# Changing a nanobody against a streptococcal YdhG-like protein

The surface this nanobody covers is a patch of strands and loops, rich in aromatic side chains and edged by charged ones, on a YdhG-like domain-containing protein from Streptococcus. All structures and binding effects here are computed, and none has been tested experimentally.

Target: MKEDSQAVKNYIDMHHVAHRDFLLRLRSMIKAYLPSSCEGIAWSMPSYWQNTYLIHFQAFKHHVNVYVGPEAVAYLQENYPELSFTKRGFQLRYDQEIPTNPLRAVCQWQLQKYGDNDEA

Starting nanobody: QVQLQESGGGLVQAGGSLKLSCTASGLTYRIQVTGWFRQIARKKREFVASILHILGITNYLDSVKGRFIISRDDAKNTLYLQMNSLKPEDTAVYYCAASRSDQESFENLKVDYWGQGTQVTVSS

The two are predicted to dock like this:
């Protein structure tokens, strides 16, 4: 994946003005927690890649889905059971605070599991 | 190292159903895509179906779309292929496949691990 921060900005800008600040904050936090990742659009959503895809988010009319995959969900369920889980991630409402500790933890978990070349 | 073991193949009459399973073992935590390929006699292996683990996106060969259903039990590291409305032309060796990298186009999917294959024979 090639870096394309402008594409992510364009994605955010096409959404309802009331939701853009939330999406910008989510983007900023992910970039801070995955500082060596490539940012761009894959599968029509903001995506973050380091050795493989680690995290995505997709904005909907009333919420945002954050995708991390079912193994990371299992980790989060054990450690942060208060999140609103889906099979492959969790959901955030636009009127809530972005949960800093779970987001940082799952980004770190993804980096540890997938982010570097894995030598057996 | 990842090992893939298929099961569930066999002989079935046209119009029938069969469910294939593939259990993954070993260093599976980096697998991002799993899927099924098949090899009809004297032909190249062809893509049948896949599922992207992080997003749950599925893809199918056009000729099986609507008849075959790929699914995954993440807790058991097991991939399934439910094959319905089987036709004689579905007769093939079916291979489980796994990839550590994902692609939006499955023609370019790099398969890192293959199963041994399981024979499916559909009689007329």
């Amino acid at each position: 994946m090639k870096e394309d921060s402008q594409a992510v900005k364009n994605y955010i800008d096409m959404h309802h003005v009331a939701h853009r600040d939330f999406l910008l904050r989510l983007r900023s936090m992910i970039k801070a927690y995955l500082p060596s990742s490539c940012e761009g659009i894959a599968w029509s959503m903001p995506s973050y890649w380091q050795n493989t895809y680690l995290i995505h988010f997709q904005a909907f009319k009333h919420h945002v889905n954050v995708y991390v995959g079912p193994e990371a969900v299992a980790y989060l369920q054990e450690n942060y059971p208060e999140l609103s889980f889906t099979k492959r991630g969790f959901q955030l409402r636009y009127d809530q605070e972005i949960p800093t500790n779970p987001l940082r933890a799952v980004c770190q978990w993804q980096l540890q599991k997938y982010g570097d070349n894995d030598e057996a | 190292q990842v090992q893939l073991q298929e099961s569930g193949g066999g002989l079935v009459q046209a119009g029938g159903s069969l469910k294939l399973s593939c259990t993954a073992s070993g260093l599976t935590y980096r697998i991002q895509v799993t899927g099924w390929f098949r090899q009809i006699a004297r032909k190249k292996r062809e893509f049948v179906a896949s599922i992207l683990h992080i997003l749950g996106i599925t893809n199918y060969l056009d000729s099986v779309k609507g008849r075959f259903i790929i699914s995954r039990d993440d807790a058991k590291n097991t991939l399934y292929l439910q094959m319905n409305s089987l036709k004689p032309e579905d007769t093939a060796v079916y291979y489980c496949a796994a990839s550590r990298s994902d692609q939006e186009s499955f023609e370019n999917l790099k398969v890192d691990y293959w199963g041994q294959g399981t024979q499916v024979t559909v009689s007329s």

Numbering runs sequentially along each chain, without an antibody scheme. Each variant is compared with the baseline, the best design so far.

## Tyr29Leu + Arg30Ile

Would this variant be preferred over the baseline for engaging the target?

Result: No, the baseline is predicted to bind better. In CDR1, binder Tyr29 lies against target Lys113 and hydrogen-bonds to Asp118, while binder Arg30 touches Asp118 and bonds to the Asp116 backbone. The variant cannot be placed reliably. Losing these polar groups may be why, though neither change is tested alone.

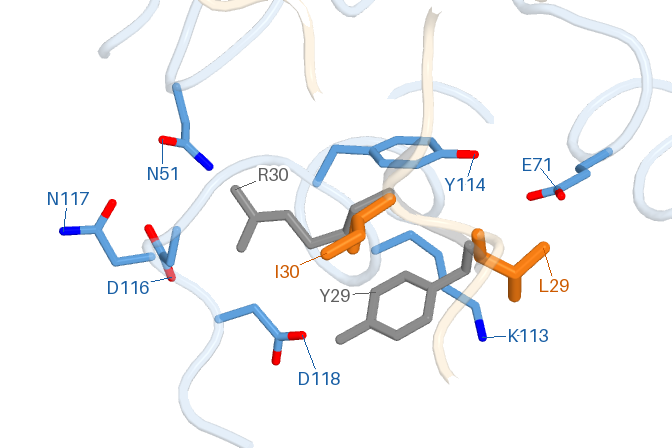
Tyr29Leu + Arg30Ile laid onto the earlier pose near target Lys113, Asp116 and Asp118, with old side chains gray, new ones orange and target residues blue. In every panel, a dashed line is a polar contact in that particular model; only those that persist from model to model count as bonds in the text.

## Leu55Phe

Should I worry that Leu55Phe might wreck binding?

Result: Yes, binding is predicted to worsen. Binder Leu55, in CDR2, nestles among target Trp43, Met45, His56 and Tyr67. With phenylalanine, no dependable pose emerges, perhaps because the ring is too bulky for this pocket.

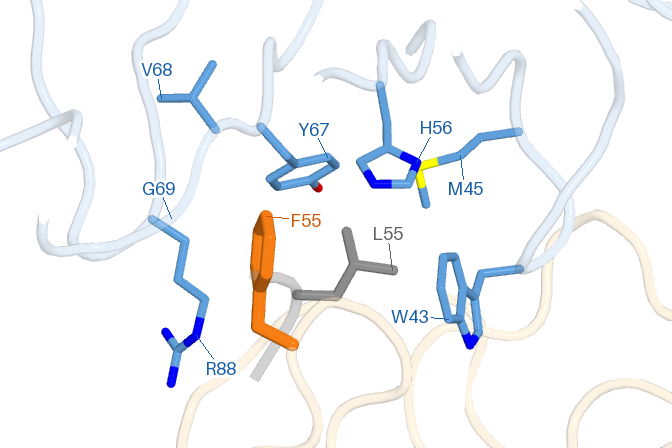
Leu55Phe with target Trp43, Met45, His56 and Tyr67.

## Glu104Ile

Does the Glu104Ile variant bind more tightly in the model?

Result: No, predicted binding is weaker. Binder Glu104, in CDR3, rests on target Trp43 and hydrogen-bonds to its backbone. An isoleucine side chain cannot form such a bond, which may explain why the variant's placement is uncertain.

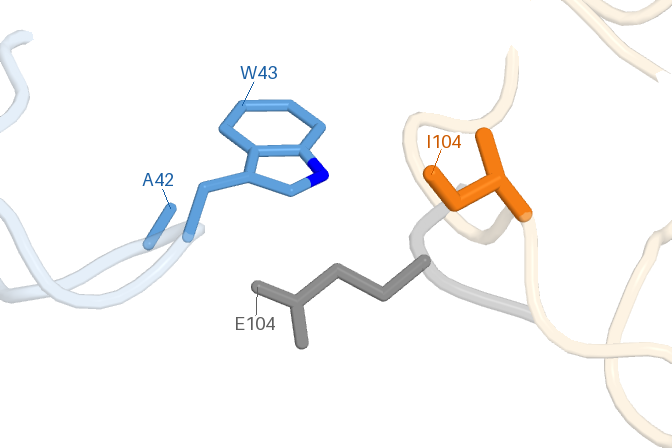
Glu104Ile beside target Ala42 and Trp43.

## Leu55Glu

Is Leu55Glu expected to strengthen the binder's hold?

Result: No, it is expected to weaken it. A carboxylate replaces the leucine in the largely nonpolar pocket by target Trp43 and Met45, and the model finds no convincing arrangement. Burying a charge there is probably costly.

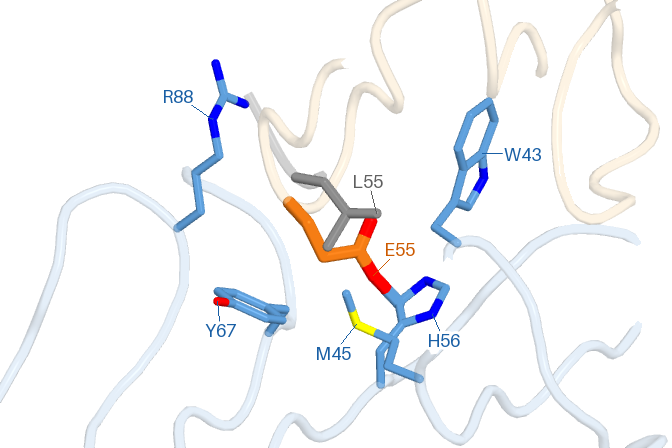
Leu55Glu with target Trp43, Met45, His56 and Tyr67.

## Leu52Phe

Would ordering Leu52Phe give me a better binder?

Result: No, a worse one is predicted. Binder Leu52, in CDR2, leans on target Trp43. Phenylalanine could in principle stack there, but the variant has no trustworthy pose, suggesting that shape matters more than aromatic character.

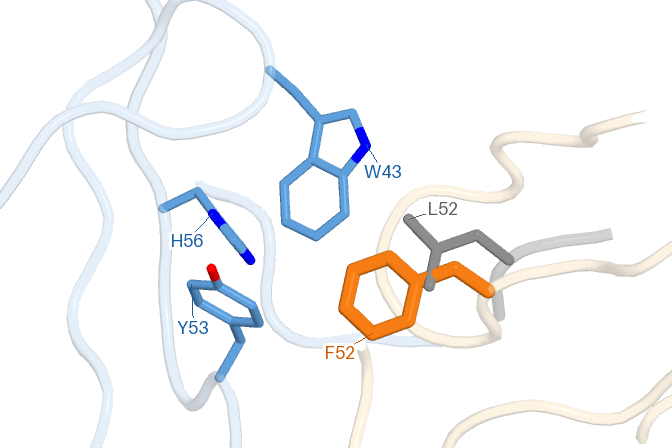
Leu52Phe near target Trp43, Tyr53 and His56.

## Ile54Met

Would the Ile54Met variant be preferred over the baseline?

Result: Yes, it is predicted to bind better. Binder Ile54, in CDR2, touches target Leu54, His56, Val68 and Gly69. Methionine keeps these contacts and also reaches target Tyr53, probably because its longer, flexible chain can follow the surface. Ile54Met joins the baseline.

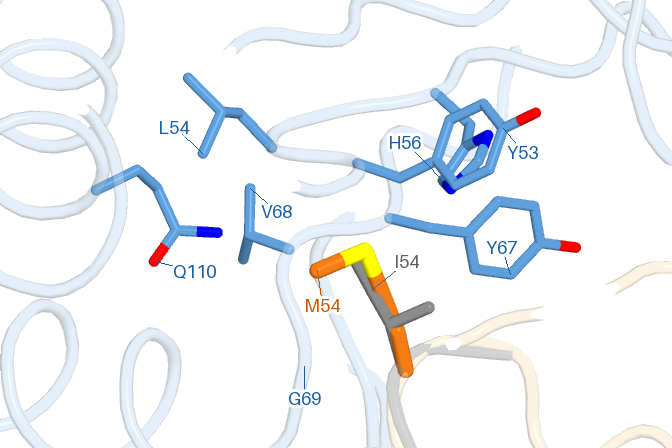
Ile54Met among target Tyr53, Leu54, His56, Val68 and Gly69.

## Leu52Trp

Is there reason to fear that Leu52Trp harms binding?

Result: Yes, computed binding declines. Like leucine, the tryptophan contacts target Trp43. Binder Gln32 gains a hydrogen bond to target Thr52, while binder Met54 trades target Tyr53 for Tyr67. The larger ring may disturb how the loop sits.

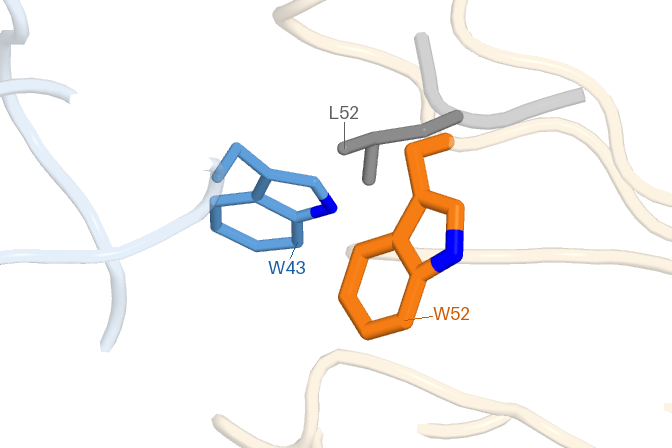
Leu52Trp beside target Trp43.

## Gly56Gln

Is the Gly56Gln variant modeled to bind more tightly?

Result: No, modeled binding is weaker. Binder Gly56, in CDR2, only grazes target Arg88, whereas glutamine lies against it and forms a hydrogen bond. However, binder Met54 again exchanges target Tyr53 for Tyr67. The loop may depend on glycine's backbone freedom.

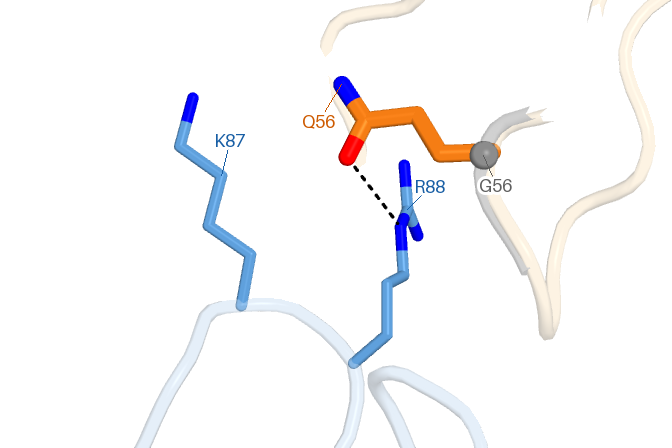
Gly56Gln near target Lys87 and Arg88.

## Ile51Leu

Does Ile51Leu strengthen the predicted hold on the target?

Result: No, predicted binding stays roughly where it was. Binder Ile51, in CDR2, just brushes target Arg88, and leucine makes no lasting contact. The position seems peripheral, and the baseline keeps isoleucine.

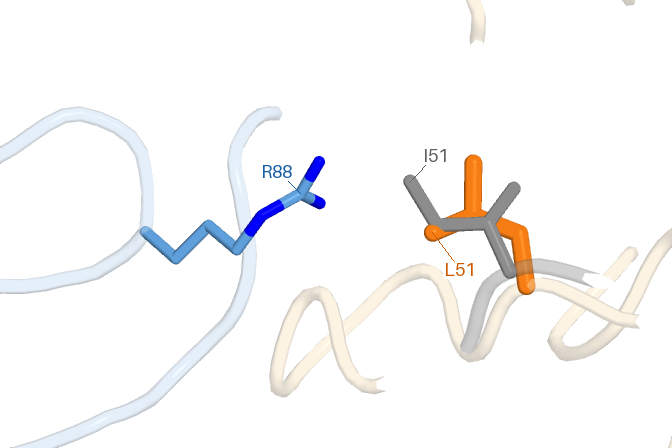
Ile51Leu near target Arg88.

## Met54Phe

Would I get a better binder by ordering Met54Phe?

Result: No, a far worse one is predicted. Binder Met54 fits against target Tyr53, Leu54, His56, Val68 and Gly69, but the phenylalanine variant cannot be positioned with confidence. A broad, rigid ring probably does not fit where a slender chain does.

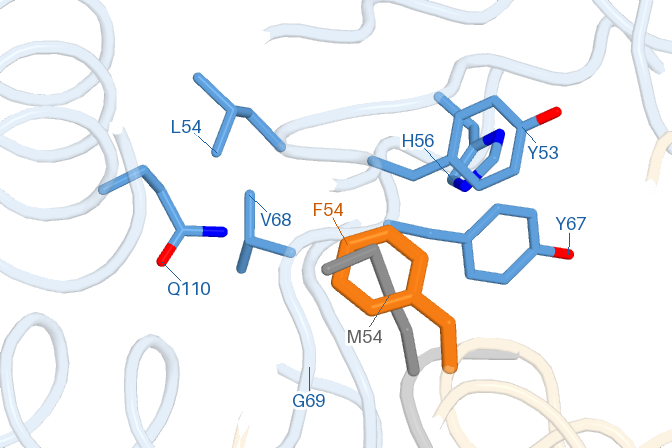
Met54Phe among target Tyr53, Leu54, His56, Val68 and Gly69.

## Asp102Gly

Would the Asp102Gly variant be favored for engaging the target?

Result: No, neither design is predicted to bind better. Binder Asp102, in CDR3, hydrogen-bonds to target Thr52 and rests on Tyr53, while glycine hardly reaches either. Binder Gln32 picks up bonds to target Thr52 and the Tyr53 backbone, which may compensate. The baseline keeps aspartate.

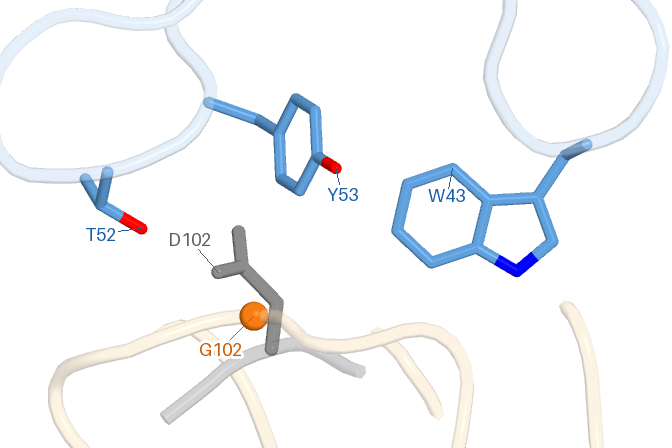
Asp102Gly near target Trp43, Thr52 and Tyr53.

## Leu52Ile

Should I be concerned that Leu52Ile could spoil binding?

Result: Yes, binding is expected to suffer. Isoleucine still touches target Trp43, and binder Arg30 and Gln32 gain hydrogen bonds. But binder Met54 loses target Tyr53 and Gly69, and binder Ile57 leaves Trp43. With both aromatic replacements also faring worse, leucine's particular shape seems to suit position 52.

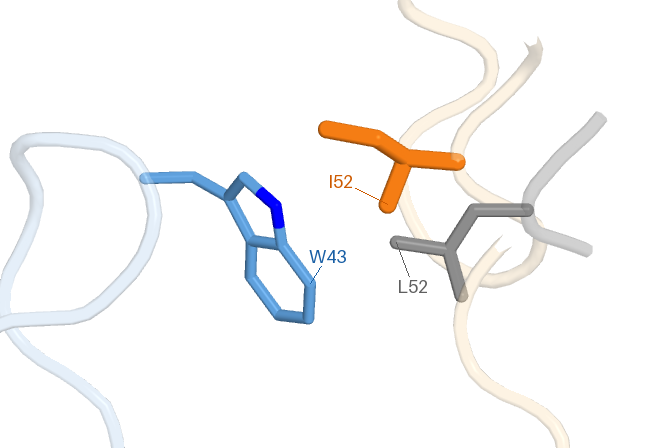
Leu52Ile beside target Trp43.

## Tyr29Arg + His53Val

Is this variant predicted to bind more tightly than the baseline?

Result: Yes, it binds more tightly in the model. Binder Tyr29 rested on target Lys113. Arginine instead forms a salt bridge with Glu119 and a hydrogen bond to the Asn51 backbone. In CDR2, binder Val53 keeps the backbone bond that histidine made to target Arg88.

Binder Arg30 now touches target Thr52 and bonds to the backbones of Tyr53 and Val68. Meanwhile, binder Met54 loses target Leu54 and Gly69, and binder Asp102 loses its bond to target Thr52. A positive charge plausibly suits the target's acidic tail, but the credit cannot be divided between the changes. Both join the baseline.

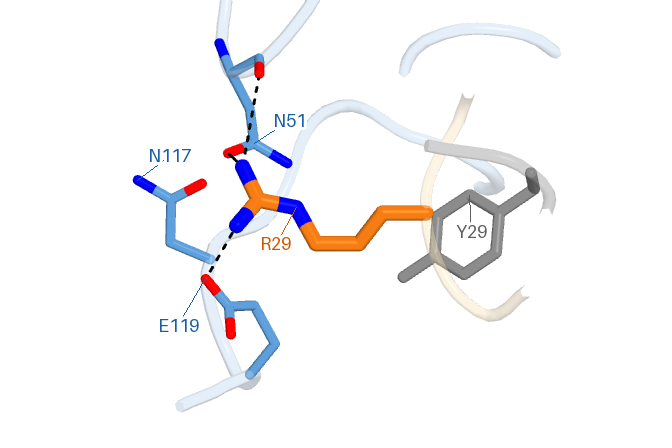
Tyr29Arg near target Asn51, Asn117 and Glu119, with the old binder laid onto the new pose.

## Met54Phe on the updated baseline

Is Met54Phe expected to strengthen the hold in this setting?

Result: No, predicted binding gets far weaker. The ring keeps target His56 and Val68 and adds Gly69, but loses methionine's contact with Tyr53. Binder Arg30 also loses its links to target Thr52, Tyr53 and Val68, so the ring's bulk may unsettle CDR1 as well.

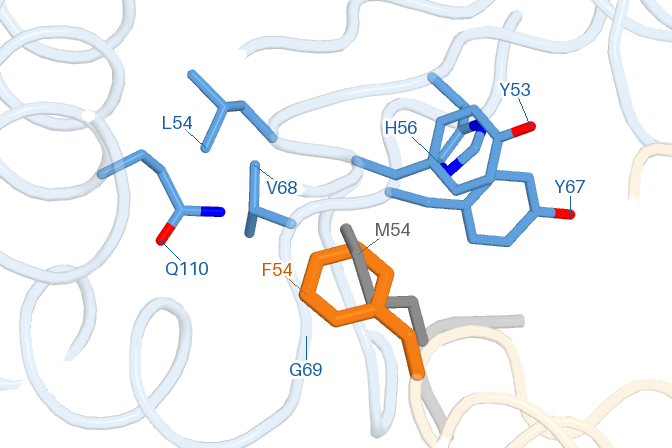
Met54Phe among target Tyr53, His56, Val68 and Gly69.

## Asp102Phe

Would ordering Asp102Phe give me an improved binder?

Result: No, a much worse one is predicted. In this baseline, binder Asp102 bonds to the backbone of target Met1, touches Trp49 and Tyr53, and uses its own backbone to bond to Tyr53. Phenylalanine touches only Trp43. Binder Met54 regains target Leu54, but binder Arg30 loses target Thr52 and Val68, and binder Gln32 loses target Tyr53. Since glycine was tolerated earlier, bulk is a likelier problem than the missing charge.

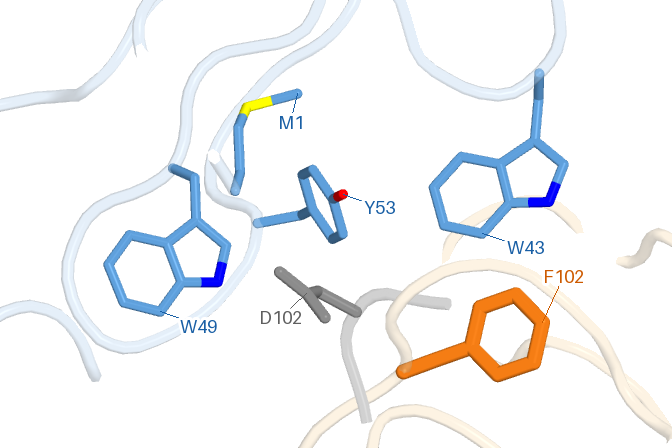
Asp102Phe with target Met1, Trp43, Trp49 and Tyr53.

## Leu55Ile

Would the Leu55Ile variant be preferred over the baseline?

Result: Yes, it is predicted to bind better. Isoleucine touches the same target residues as leucine: Trp43, Met45, His56 and Tyr67. Binder Val33 gains target Trp43, and binder Met54 regains target Leu54. Against that, binder Asp102 stops packing against target Tyr53, binder Glu104 loses its earlier Trp43 contacts, and binder Arg72 nears the like-charged target Arg88. These mixed shifts do not clearly explain the gain, though isoleucine's branching may fit the pocket better. Leu55Ile joins the baseline.

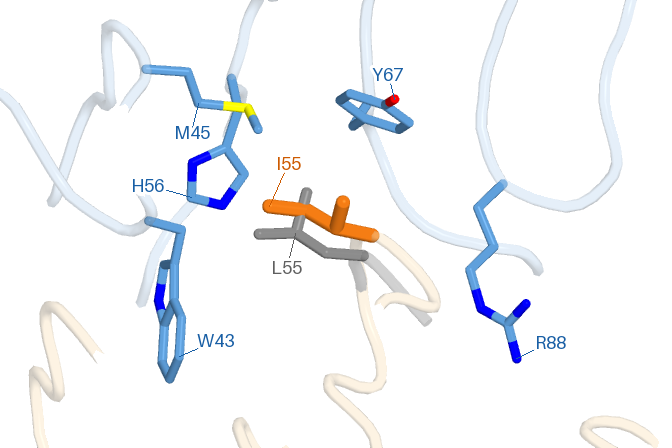
Leu55Ile with target Trp43, Met45, His56 and Tyr67.

## The best design

The best design carries Tyr29Arg + His53Val + Ile54Met + Leu55Ile. It is predicted to bind far better than the starting nanobody, and its interface is modeled with confidence.

Final nanobody: QVQLQESGGGLVQAGGSLKLSCTASGLTRRIQVTGWFRQIARKKREFVASILVMIGITNYLDSVKGRFIISRDDAKNTLYLQMNSLKPEDTAVYYCAASRSDQESFENLKVDYWGQGTQVTVSS

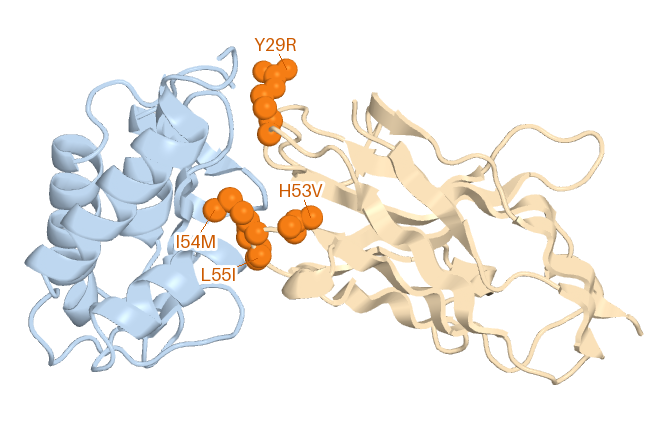
The final complex, with the target pale blue, the binder pale orange and side chains that differ from the start as orange spheres.

## What this target wants

The predictions favor a nonpolar, nonaromatic core in CDR2. Binder position 54 does best with flexible methionine against target Tyr53, Leu54, His56 and Val68. Position 55 favors isoleucine among target Trp43, Met45, His56 and Tyr67, and position 52 favors leucine on Trp43. Binder Val33, Gln103 and Phe106 also gather around that tryptophan.

Around this core, the models favor polar groups. Binder Arg30 bonds to target Gln110 and the backbones of Tyr53 and Val68, and framework Asp74 forms salt bridges with target Lys87 and Arg88. Binder Arg29, favored only together with Val53, ends up against target Asp118 rather than bridging to Glu119. Keep glutamate at binder position 104, glycine at 56 and a small residue at 102.

The predictions argue against aromatic rings at binder positions 52, 54, 55 and 102, a negative charge at 55, and making 29 and 30 both aliphatic. They also show that an added hydrogen bond or a near-identical side chain need not help, so check what happens to the neighboring contacts.